# Fitting a minibinder to endoribonuclease YbeY

This site on endoribonuclease YbeY, from an Acholeplasmataceae bacterium, mixes aromatic and aliphatic side chains with charges and histidines. A binder must cover the greasy patches while compensating any polar groups it shields from water. Every structure and outcome here is computed, and none is measured.

Target sequence: MIKLNLFNNYGPLDFDPKKNLKKVVKAIKKIEQIKNKHVVSFILVNDEEIHSINKQYRNIDRPTDVISFANIDSSEDGILPYELGDIFISIDKTKEQAKSYEHSFLREFCFLACHGMLHLLGYDHQNPEDEKEMIAKQKLVMKRIGLEKEV

Starting minibinder, 92 residues: MILTAIISTADDSEIKSALTKLLKDADFTPSKIFIPPDDDDPDVVNVKIDAKSNKTGQPYHLPAQLRRNKKTGNWTIYLEIKPPKKVYGFDR

The predicted pose of the binder on its target:
């Protein structure tokens, strides 16, 4: 089981974030065949807060959509820690991107959560080969939860 | 390094005050303390902290946990100070 901790630092929402995040986490657990117990934290914020985090930790002076603090240790070579890490999602950026990509808010929210989760599991997109693998995994997860992009 | 404190209630203001004191005593300046509104376990509070080392200026993203002692009703704060390992962004 992967336990989910939710921190809503954004404010009132018109959807159930925990229910939807549980769907994403359960799908990833199945696809990645994760058998041990773990914990993941999701922190929902606005653009101002994620901007500050992006500047502080990544030295990028602008908002972003999702920031992940991964606890995976590269010296432990693929061993997942009990606490996987923390995923910050900007609800403001999620709304903007859902509109820009012409799909539902929920689809964008779950996509960003999936992306953050894959980073916590050690996936990256620093080169084209790694990027292709990560994109393929994101597509599988979104398909499994019934939120794959419509043609 | 693990820092601890004992408080009598787990109100958001008391949690923030105690964590701020622990961090300042360790020569850190907190900038944000995230406390969930809902907990699955009434005897546990999980907290996330953004802070900066006053010595180096390095930013820290820290976990803390409060656990209630059922015998006394008091809460023990556990704060582990360590730098973040890996930070990822996306910019979809």
């Amino acid at each position: 089981m992967i336990k989910l901790n939710l921190f809503n630092n954004y404010g009132p929402l018109d959807f159930d974030p925990k229910k939807n995040l549980k769907k994403v986490v359960k799908a990833i657990k199945k696809i990645e065949q994760i058998k041990n117990k773990h914990v993941v934290s999701f922190i929902l914020v606005n653009d101002e807060e994620i901007h500050s985090i992006n500047k502080q930790y990544r030295n990028i002076d602008r908002p972003t959509d999702v920031i992940s603090f991964a606890n995976i240790d590269s010296s432990e070579d693929g061993i997942l820690p009990y606490e996987l890490g923390d995923i910050f999602i900007s609800i403001d950026k999620t709304k903007e991107q859902a509109k820009s990509y012409e799909h539902s808010f929920l689809r964008e929210f779950c996509f960003l959560a999936c992306h953050g989760m894959l980073h916590l599991l050690g996936y990256d997109h620093q080169n084209p080969e790694d990027e292709k693998e990560m994109i393929a995994k994101q597509k599988l997860v979104m398909k499994r939860i019934g939120l794959e992009k419509e043609v | 390094m693990i820092l601890t404190a004992i408080i009598s209630t787990a109100d958001d203001s008391e949690i923030k005050s105690a964590l701020t004191k622990l961090l300042k005593d360790a020569d850190f300046t907190p900038s944000k303390i995230f406390i969930p509104p809902d907990d699955d376990d009434p005897d546990v509070v999980n907290v996330k902290i953004d802070a900066k080392s006053n010595k180096t200026g390095q930013p820290y993203h820290l976990p803390a946990q409060l656990r209630r002692n059922k015998k006394t009703g008091n809460w023990t704060i556990y704060l582990e100070i360590k730098p973040p390992k890996k930070v990822y962004g996306f910019d979809r």

Replacements are always in the binder, and each design builds on the running best.

## 1. N46D and P59E

N46->D alters a strand residue grazing target N5 and F7; P59->E alters one resting against target Q56 and Y57. Predicted binding trails that of the starting design. D46 pairs with target K3 and E59 keeps the packing, but binder H61 loses its backbone hydrogen bond to target Y57. The cause is unclear.

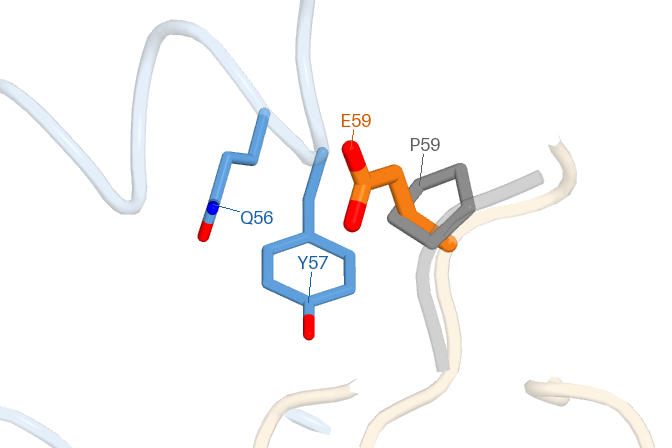
P59->E beside target Q56 and Y57, with the old side chain gray, the new one orange and target residues blue. In every panel, a dashed line is a polar contact in that particular model; the text follows the consensus of the predictions, so the two can differ.

## 2. K86F and F90L

K86->F changes a strand residue backbone-bonded to target A70; F90->L changes a loop residue contacting target D65, V66, F111, L112 and H115. Introducing both decreases predicted affinity. The backbone bond survives, but leucine misses target F111 and L112, suggesting insufficient reach.

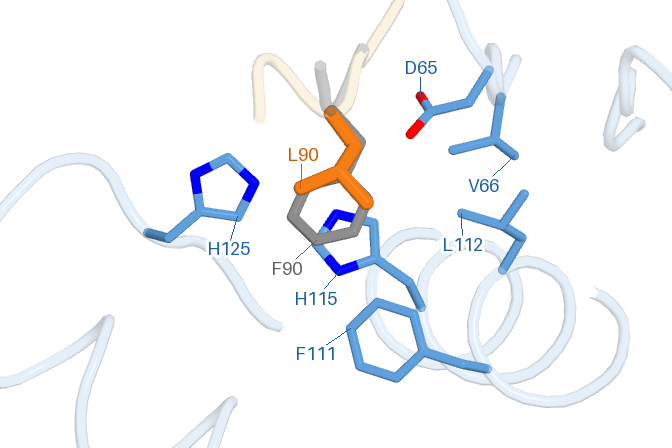
F90->L among target D65, V66, F111, L112 and H115.

## 3. K32L and D50L

K32->L replaces a strand lysine skimming target N9 and E49; D50->L replaces a hydrogen-bond partner of target Y57 on the next strand. Modelled association seems to deteriorate. Both leucines reach target I53, but the hydrogen bond disappears and binder H61 leaves target Y57 and F88. The added grease may not repay these losses.

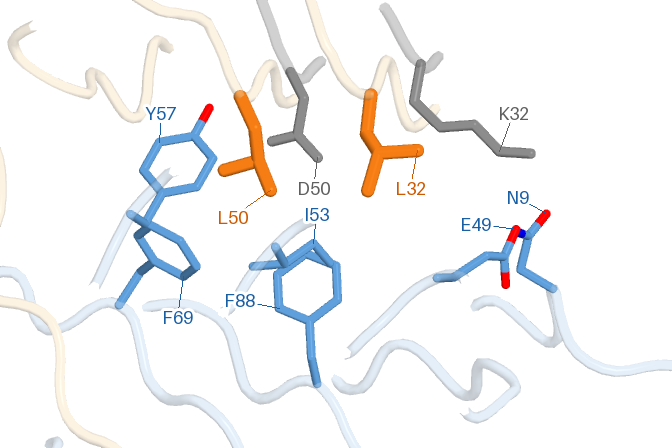
D50->L and K32->L near target E49, I53 and Y57.

## 4. D50N and Y88Q

D50->N neutralizes the partner of target Y57; Y88->Q removes a strand ring lying against target S68, A70, H119 and D124. The prediction is a probable improvement, and this becomes the running best. N50 keeps its hydrogen bond, while Q88 retains backbone pairing with target S68 and hydrogen-bonds to target H119. That bond could help, as could the lower cost of burying a neutral amide at 50.

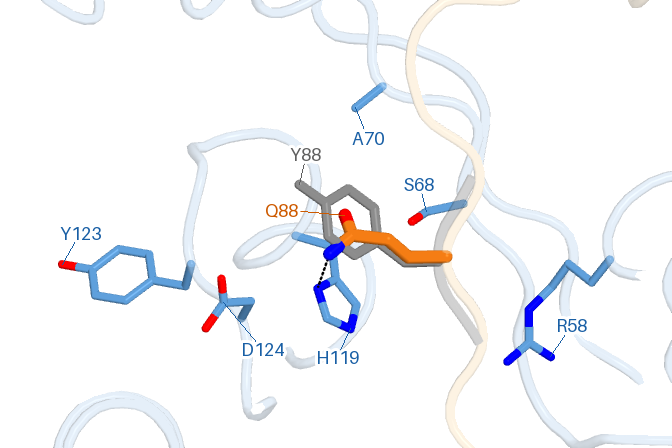
Y88->Q beside target S68, A70, H119 and D124.

## 5. H61T and R92L

H61->T shrinks a strand residue touching target F69, D86 and F88; R92->L replaces the terminal arginine, which lies against target Y101 and F111 and pairs with E108. According to the structural model, binding decreases sharply. T61 loses target F88. L92 gives up the salt bridge and contacts target F111 and L112 while binder F90 loses them, suggesting competition for that surface.

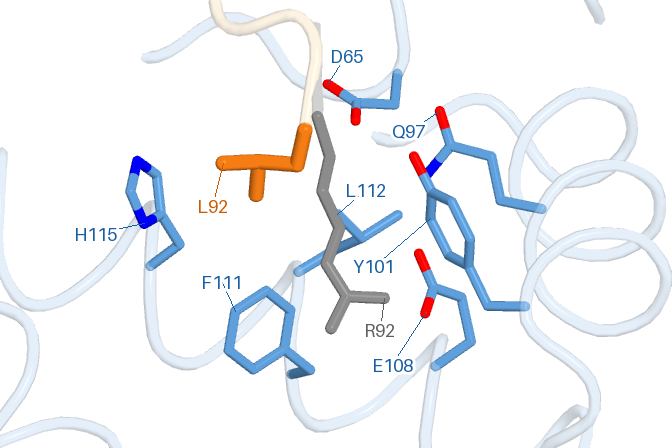
R92->L near target Y101, E108, F111 and L112.

## 6. K21R and K82Q

K21->R, in a helix, and K82->Q, in a loop, change residues without lasting target contacts. Predicted binding surpasses that of the running best, so both carry forward. Neither new residue engages the target. Elsewhere, binder S31 gains a hydrogen bond to target Q56, but direct contacts do not explain the gain.

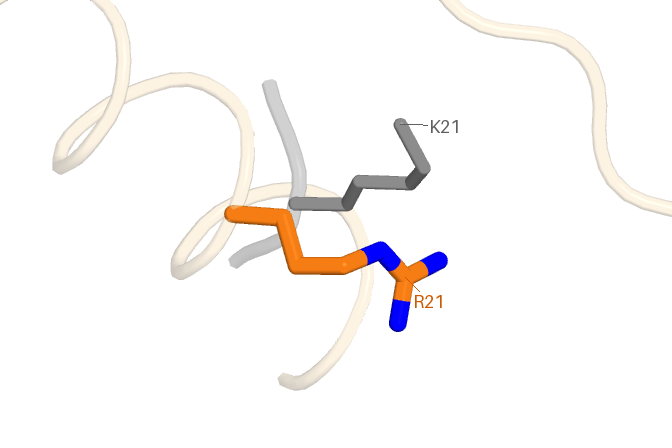
K21->R, with no target residue near enough to draw.

## 7. F34K and K48L

F34->K replaces a strand ring against target N9, I43, E49 and F88; K48->L replaces a strand lysine that lies on target F7 and pairs with D86. Introducing them greatly decreases predicted affinity. The binder cannot be placed reliably, so the reason is conjecture: charge meets a partly greasy patch just as a salt bridge is removed.

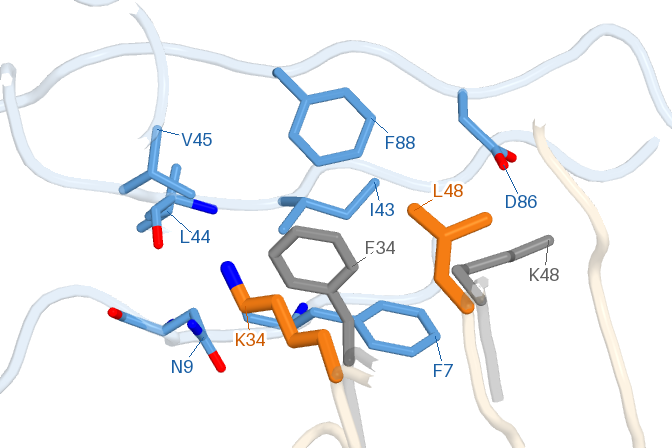
F34->K and K48->L laid onto the earlier pose, near target F7, I43, D86 and F88.

## 8. Q88Y and R92H

Q88->Y restores the ring where glutamine now hydrogen-bonds to target H119 and D124; R92->H changes the partner of target E108. Modelled association seems to hold, and neither is kept. Y88 preserves the backbone pairing, and H92 keeps arginine's packing while hydrogen-bonding to target E108, which may substitute for the salt bridge.

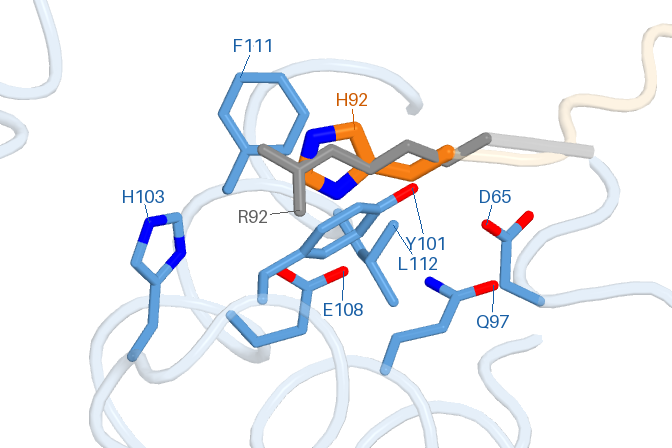
R92->H beside target Y101, E108 and F111.

## 9. K48H and A51L

K48->H alters the partner of target F7 and D86; A51->L enlarges a residue on the same strand, at the fringe of target Q56 and Y57. The prediction is a probable impairment, and a large one. H48 trades the salt bridge for a hydrogen bond, and L51 gains nothing. Weaker charge pairing or poorly accommodated bulk could be responsible.

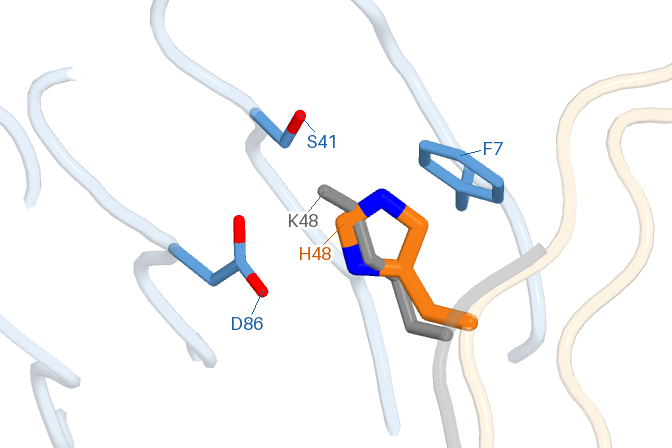
K48->H beside target F7, S41 and D86.

## 10. F34L and N50E

F34->L removes the ring on target I43 and F88; N50->E lengthens and charges the partner of target Y57. In the model, binding falls steeply. L34 retains only target N9, and E50 hydrogen-bonds to target Y57 without resting against it. Lost packing at either position is a plausible cause.

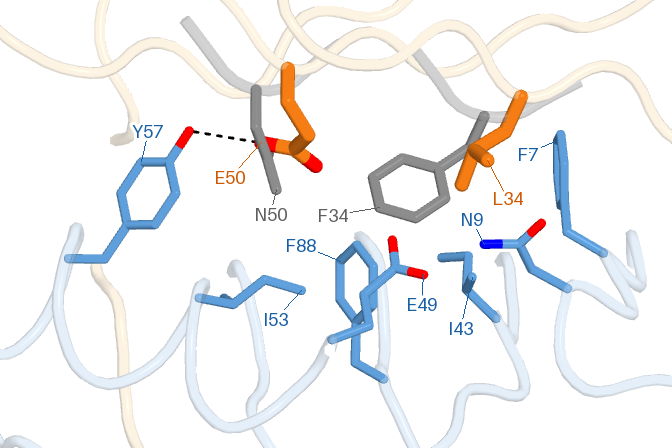
F34->L and N50->E near target N9, I43, Y57 and F88.

## 11. N50S and F90L

N50->S shortens the partner of target Y57; F90->L shrinks the residue reaching target F111 and L112. Predicted binding falls far behind the running best. S50 keeps its contacts, whereas leucine again misses those helix residues, which points toward position 90 without isolating it.

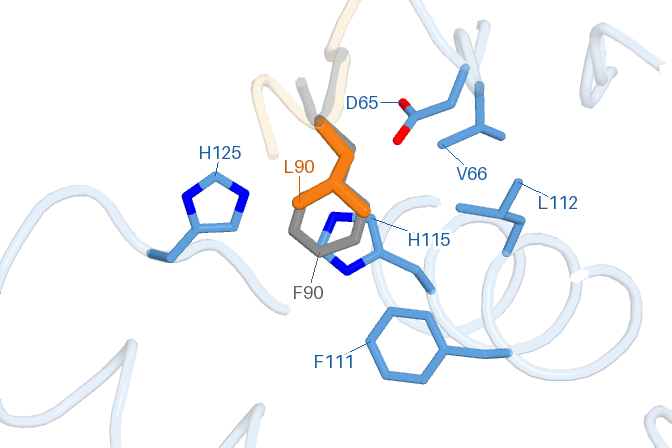
F90->L near target V66, F111, L112 and H115.

## 12. N46H and Y60I

N46->H changes a residue brushing target N5 and F7; Y60->I changes a strand residue with a backbone hydrogen bond to target Y57. Introducing them lowers expected affinity. H46 remains peripheral and I60 keeps the bond, so the contacts leave this result unexplained.

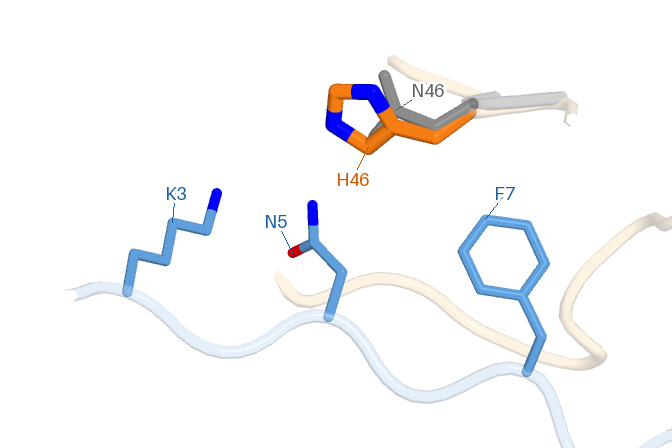
N46->H near target K3, N5 and F7.

## 13. K32L and R92K

K32->L removes a lysine now paired with target E49; R92->K alters the residue held by target D65, Y101, E108 and F111. Modelled association seems to deteriorate badly. L32 shifts to target I53, and K92 makes only glancing contact despite its charge. Losing both salt bridges may contribute.

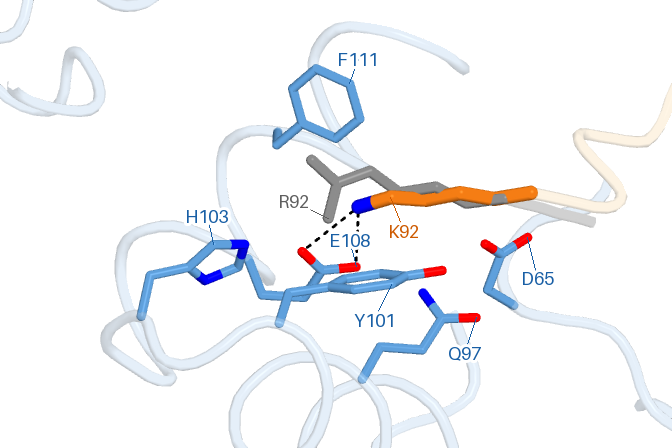
R92->K near target D65, Y101 and E108.

## 14. D40E and D91S

D40->E lengthens a loop partner of target K18; D91->S removes a loop charge paired with target R58 and R62 but close to target D65. The prediction is a probable wash, and neither is kept. E40 holds its salt bridge while S91 largely disengages. Relief of repulsion from target D65 may offset the lost bonds.

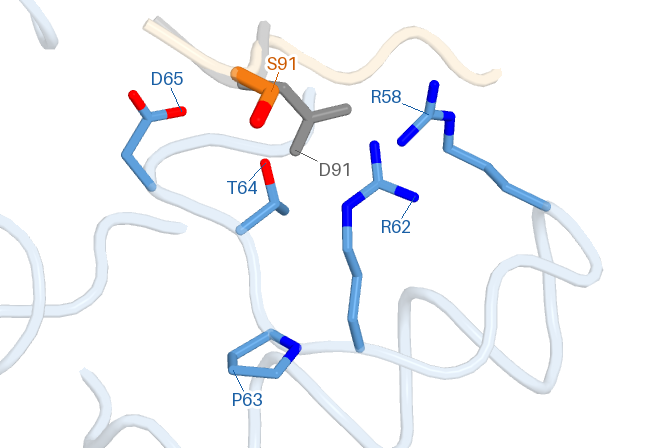
D91->S near target R58, R62, T64 and D65.

## 15. F34W and F90Q

F34->W enlarges the ring on target I43 and F88; F90->Q swaps the ring spanning target V66, F111 and L112 for an amide. According to the model, binding decreases greatly. W34 adds target I53 and a hydrogen bond to E49, while Q90 bonds to target H115 but loses F111 and L112. That loss is a likely cause, although tryptophan's bulk may also matter.

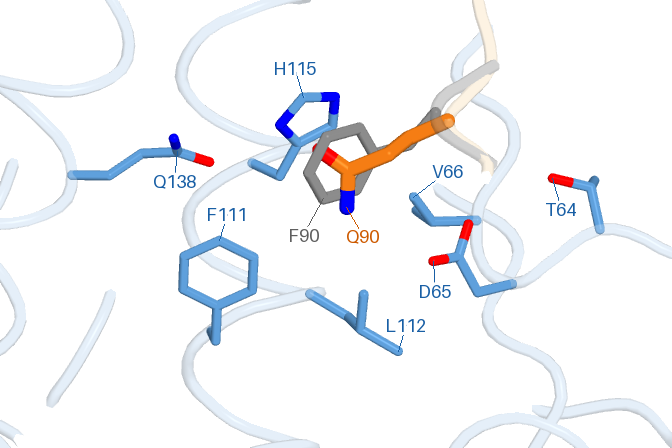
F90->Q among target V66, F111, L112 and H115.

## 16. V87I and D91Y

V87->I enlarges a strand residue against target Y57, R58 and F69; D91->Y replaces the partner of target R58 and R62. Predicted binding trails that of the running best. I87 keeps its neighbors, and Y91 lies against target R62, T64 and K93. Since design 14 tolerates losing the same salt bridges, added bulk may be the problem.

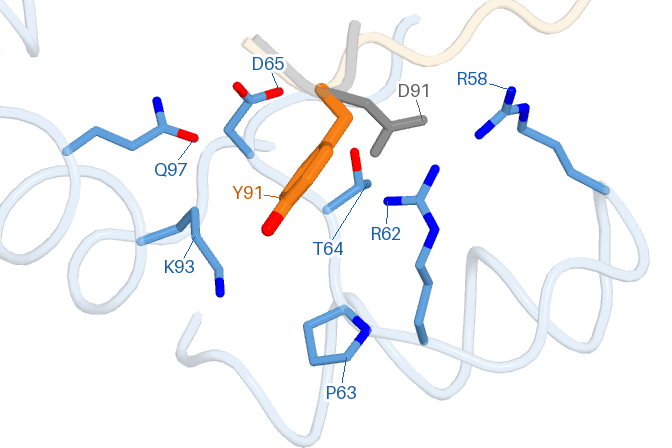
D91->Y near target R62, T64 and K93.

## 17. F34Y and P36A

F34->Y adds a hydroxyl to the ring beside target E49; P36->A replaces a proline on the same strand, against target F7. Introducing both greatly increases predicted affinity, giving a new running best. Y34 keeps its packing, adds target F7 and hydrogen-bonds to target E49. A36 stays on target F7, while binder D38 pairs with target K3 and binder D39 takes over target K18. The hydroxyl, a freer backbone or both may help.

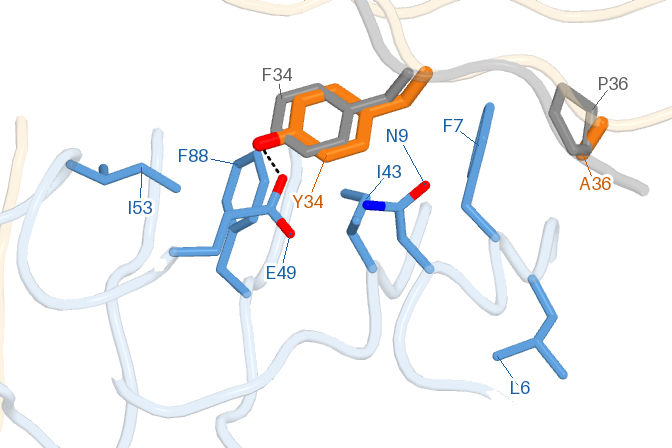
F34->Y and P36->A near target F7, I43, E49 and F88.

## 18. F90R and R92Q

F90->R replaces the ring between target D65 and the L112 helix; R92->Q replaces the partner of target Y101 and E108. Modelled association seems to hold, and the running best stands. Q92 disengages, but R90 still reaches target L112 and forms a salt bridge with target D65, which may compensate.

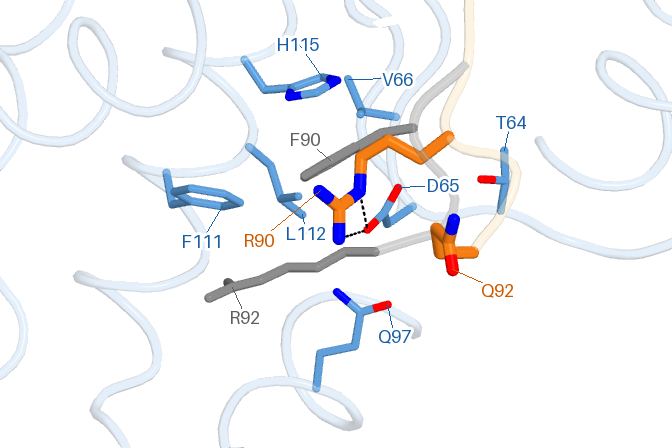
F90->R and R92->Q near target D65, V66, L112 and H115.

## What the target wants

The overall best is design 17, predicted to bind far better than the start. It carries K21->R, F34->Y, P36->A, D50->N, K82->Q and Y88->Q.

Final sequence: MILTAIISTADDSEIKSALTRLLKDADFTPSKIYIAPDDDDPDVVNVKINAKSNKTGQPYHLPAQLRRNKKTGNWTIYLEIQPPKKVQGFDR

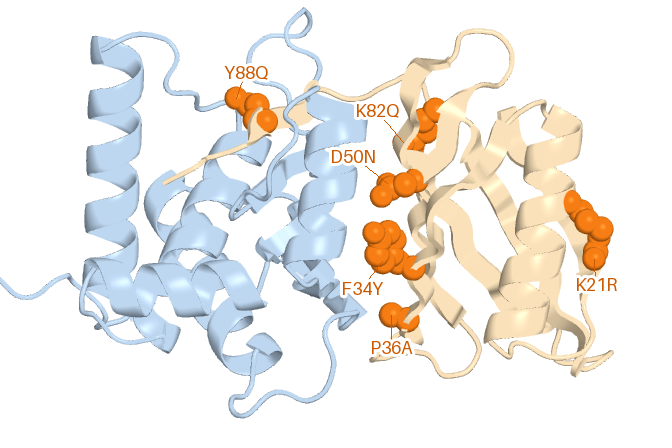
The final complex, with the target pale blue, the binder pale orange and side chains that differ from the start as orange spheres.

Because replacements come in pairs, individual preferences are inferences. On the binder's strands, the predictions favor tyrosine at 34, covering target I43 and F88 while bonding to E49, together with alanine at 36. They favor lysines at 32 and 48 facing target E49 and D86, asparagine at 50 against target Y57, and histidine at 61. Binder 86 and 88 pair with the target through their backbones, and 88 accepts glutamine or tyrosine.

At the binder's tail, the predictions favor a residue at 90 that reaches target L112: phenylalanine, or arginine alongside Q92. With F90, arginine or histidine suits 92, and a small polar residue suits 91. They disfavor designs with leucine or lysine at 34, leucine or glutamine at 90, tyrosine at 91, or no lysine at 32 or 48.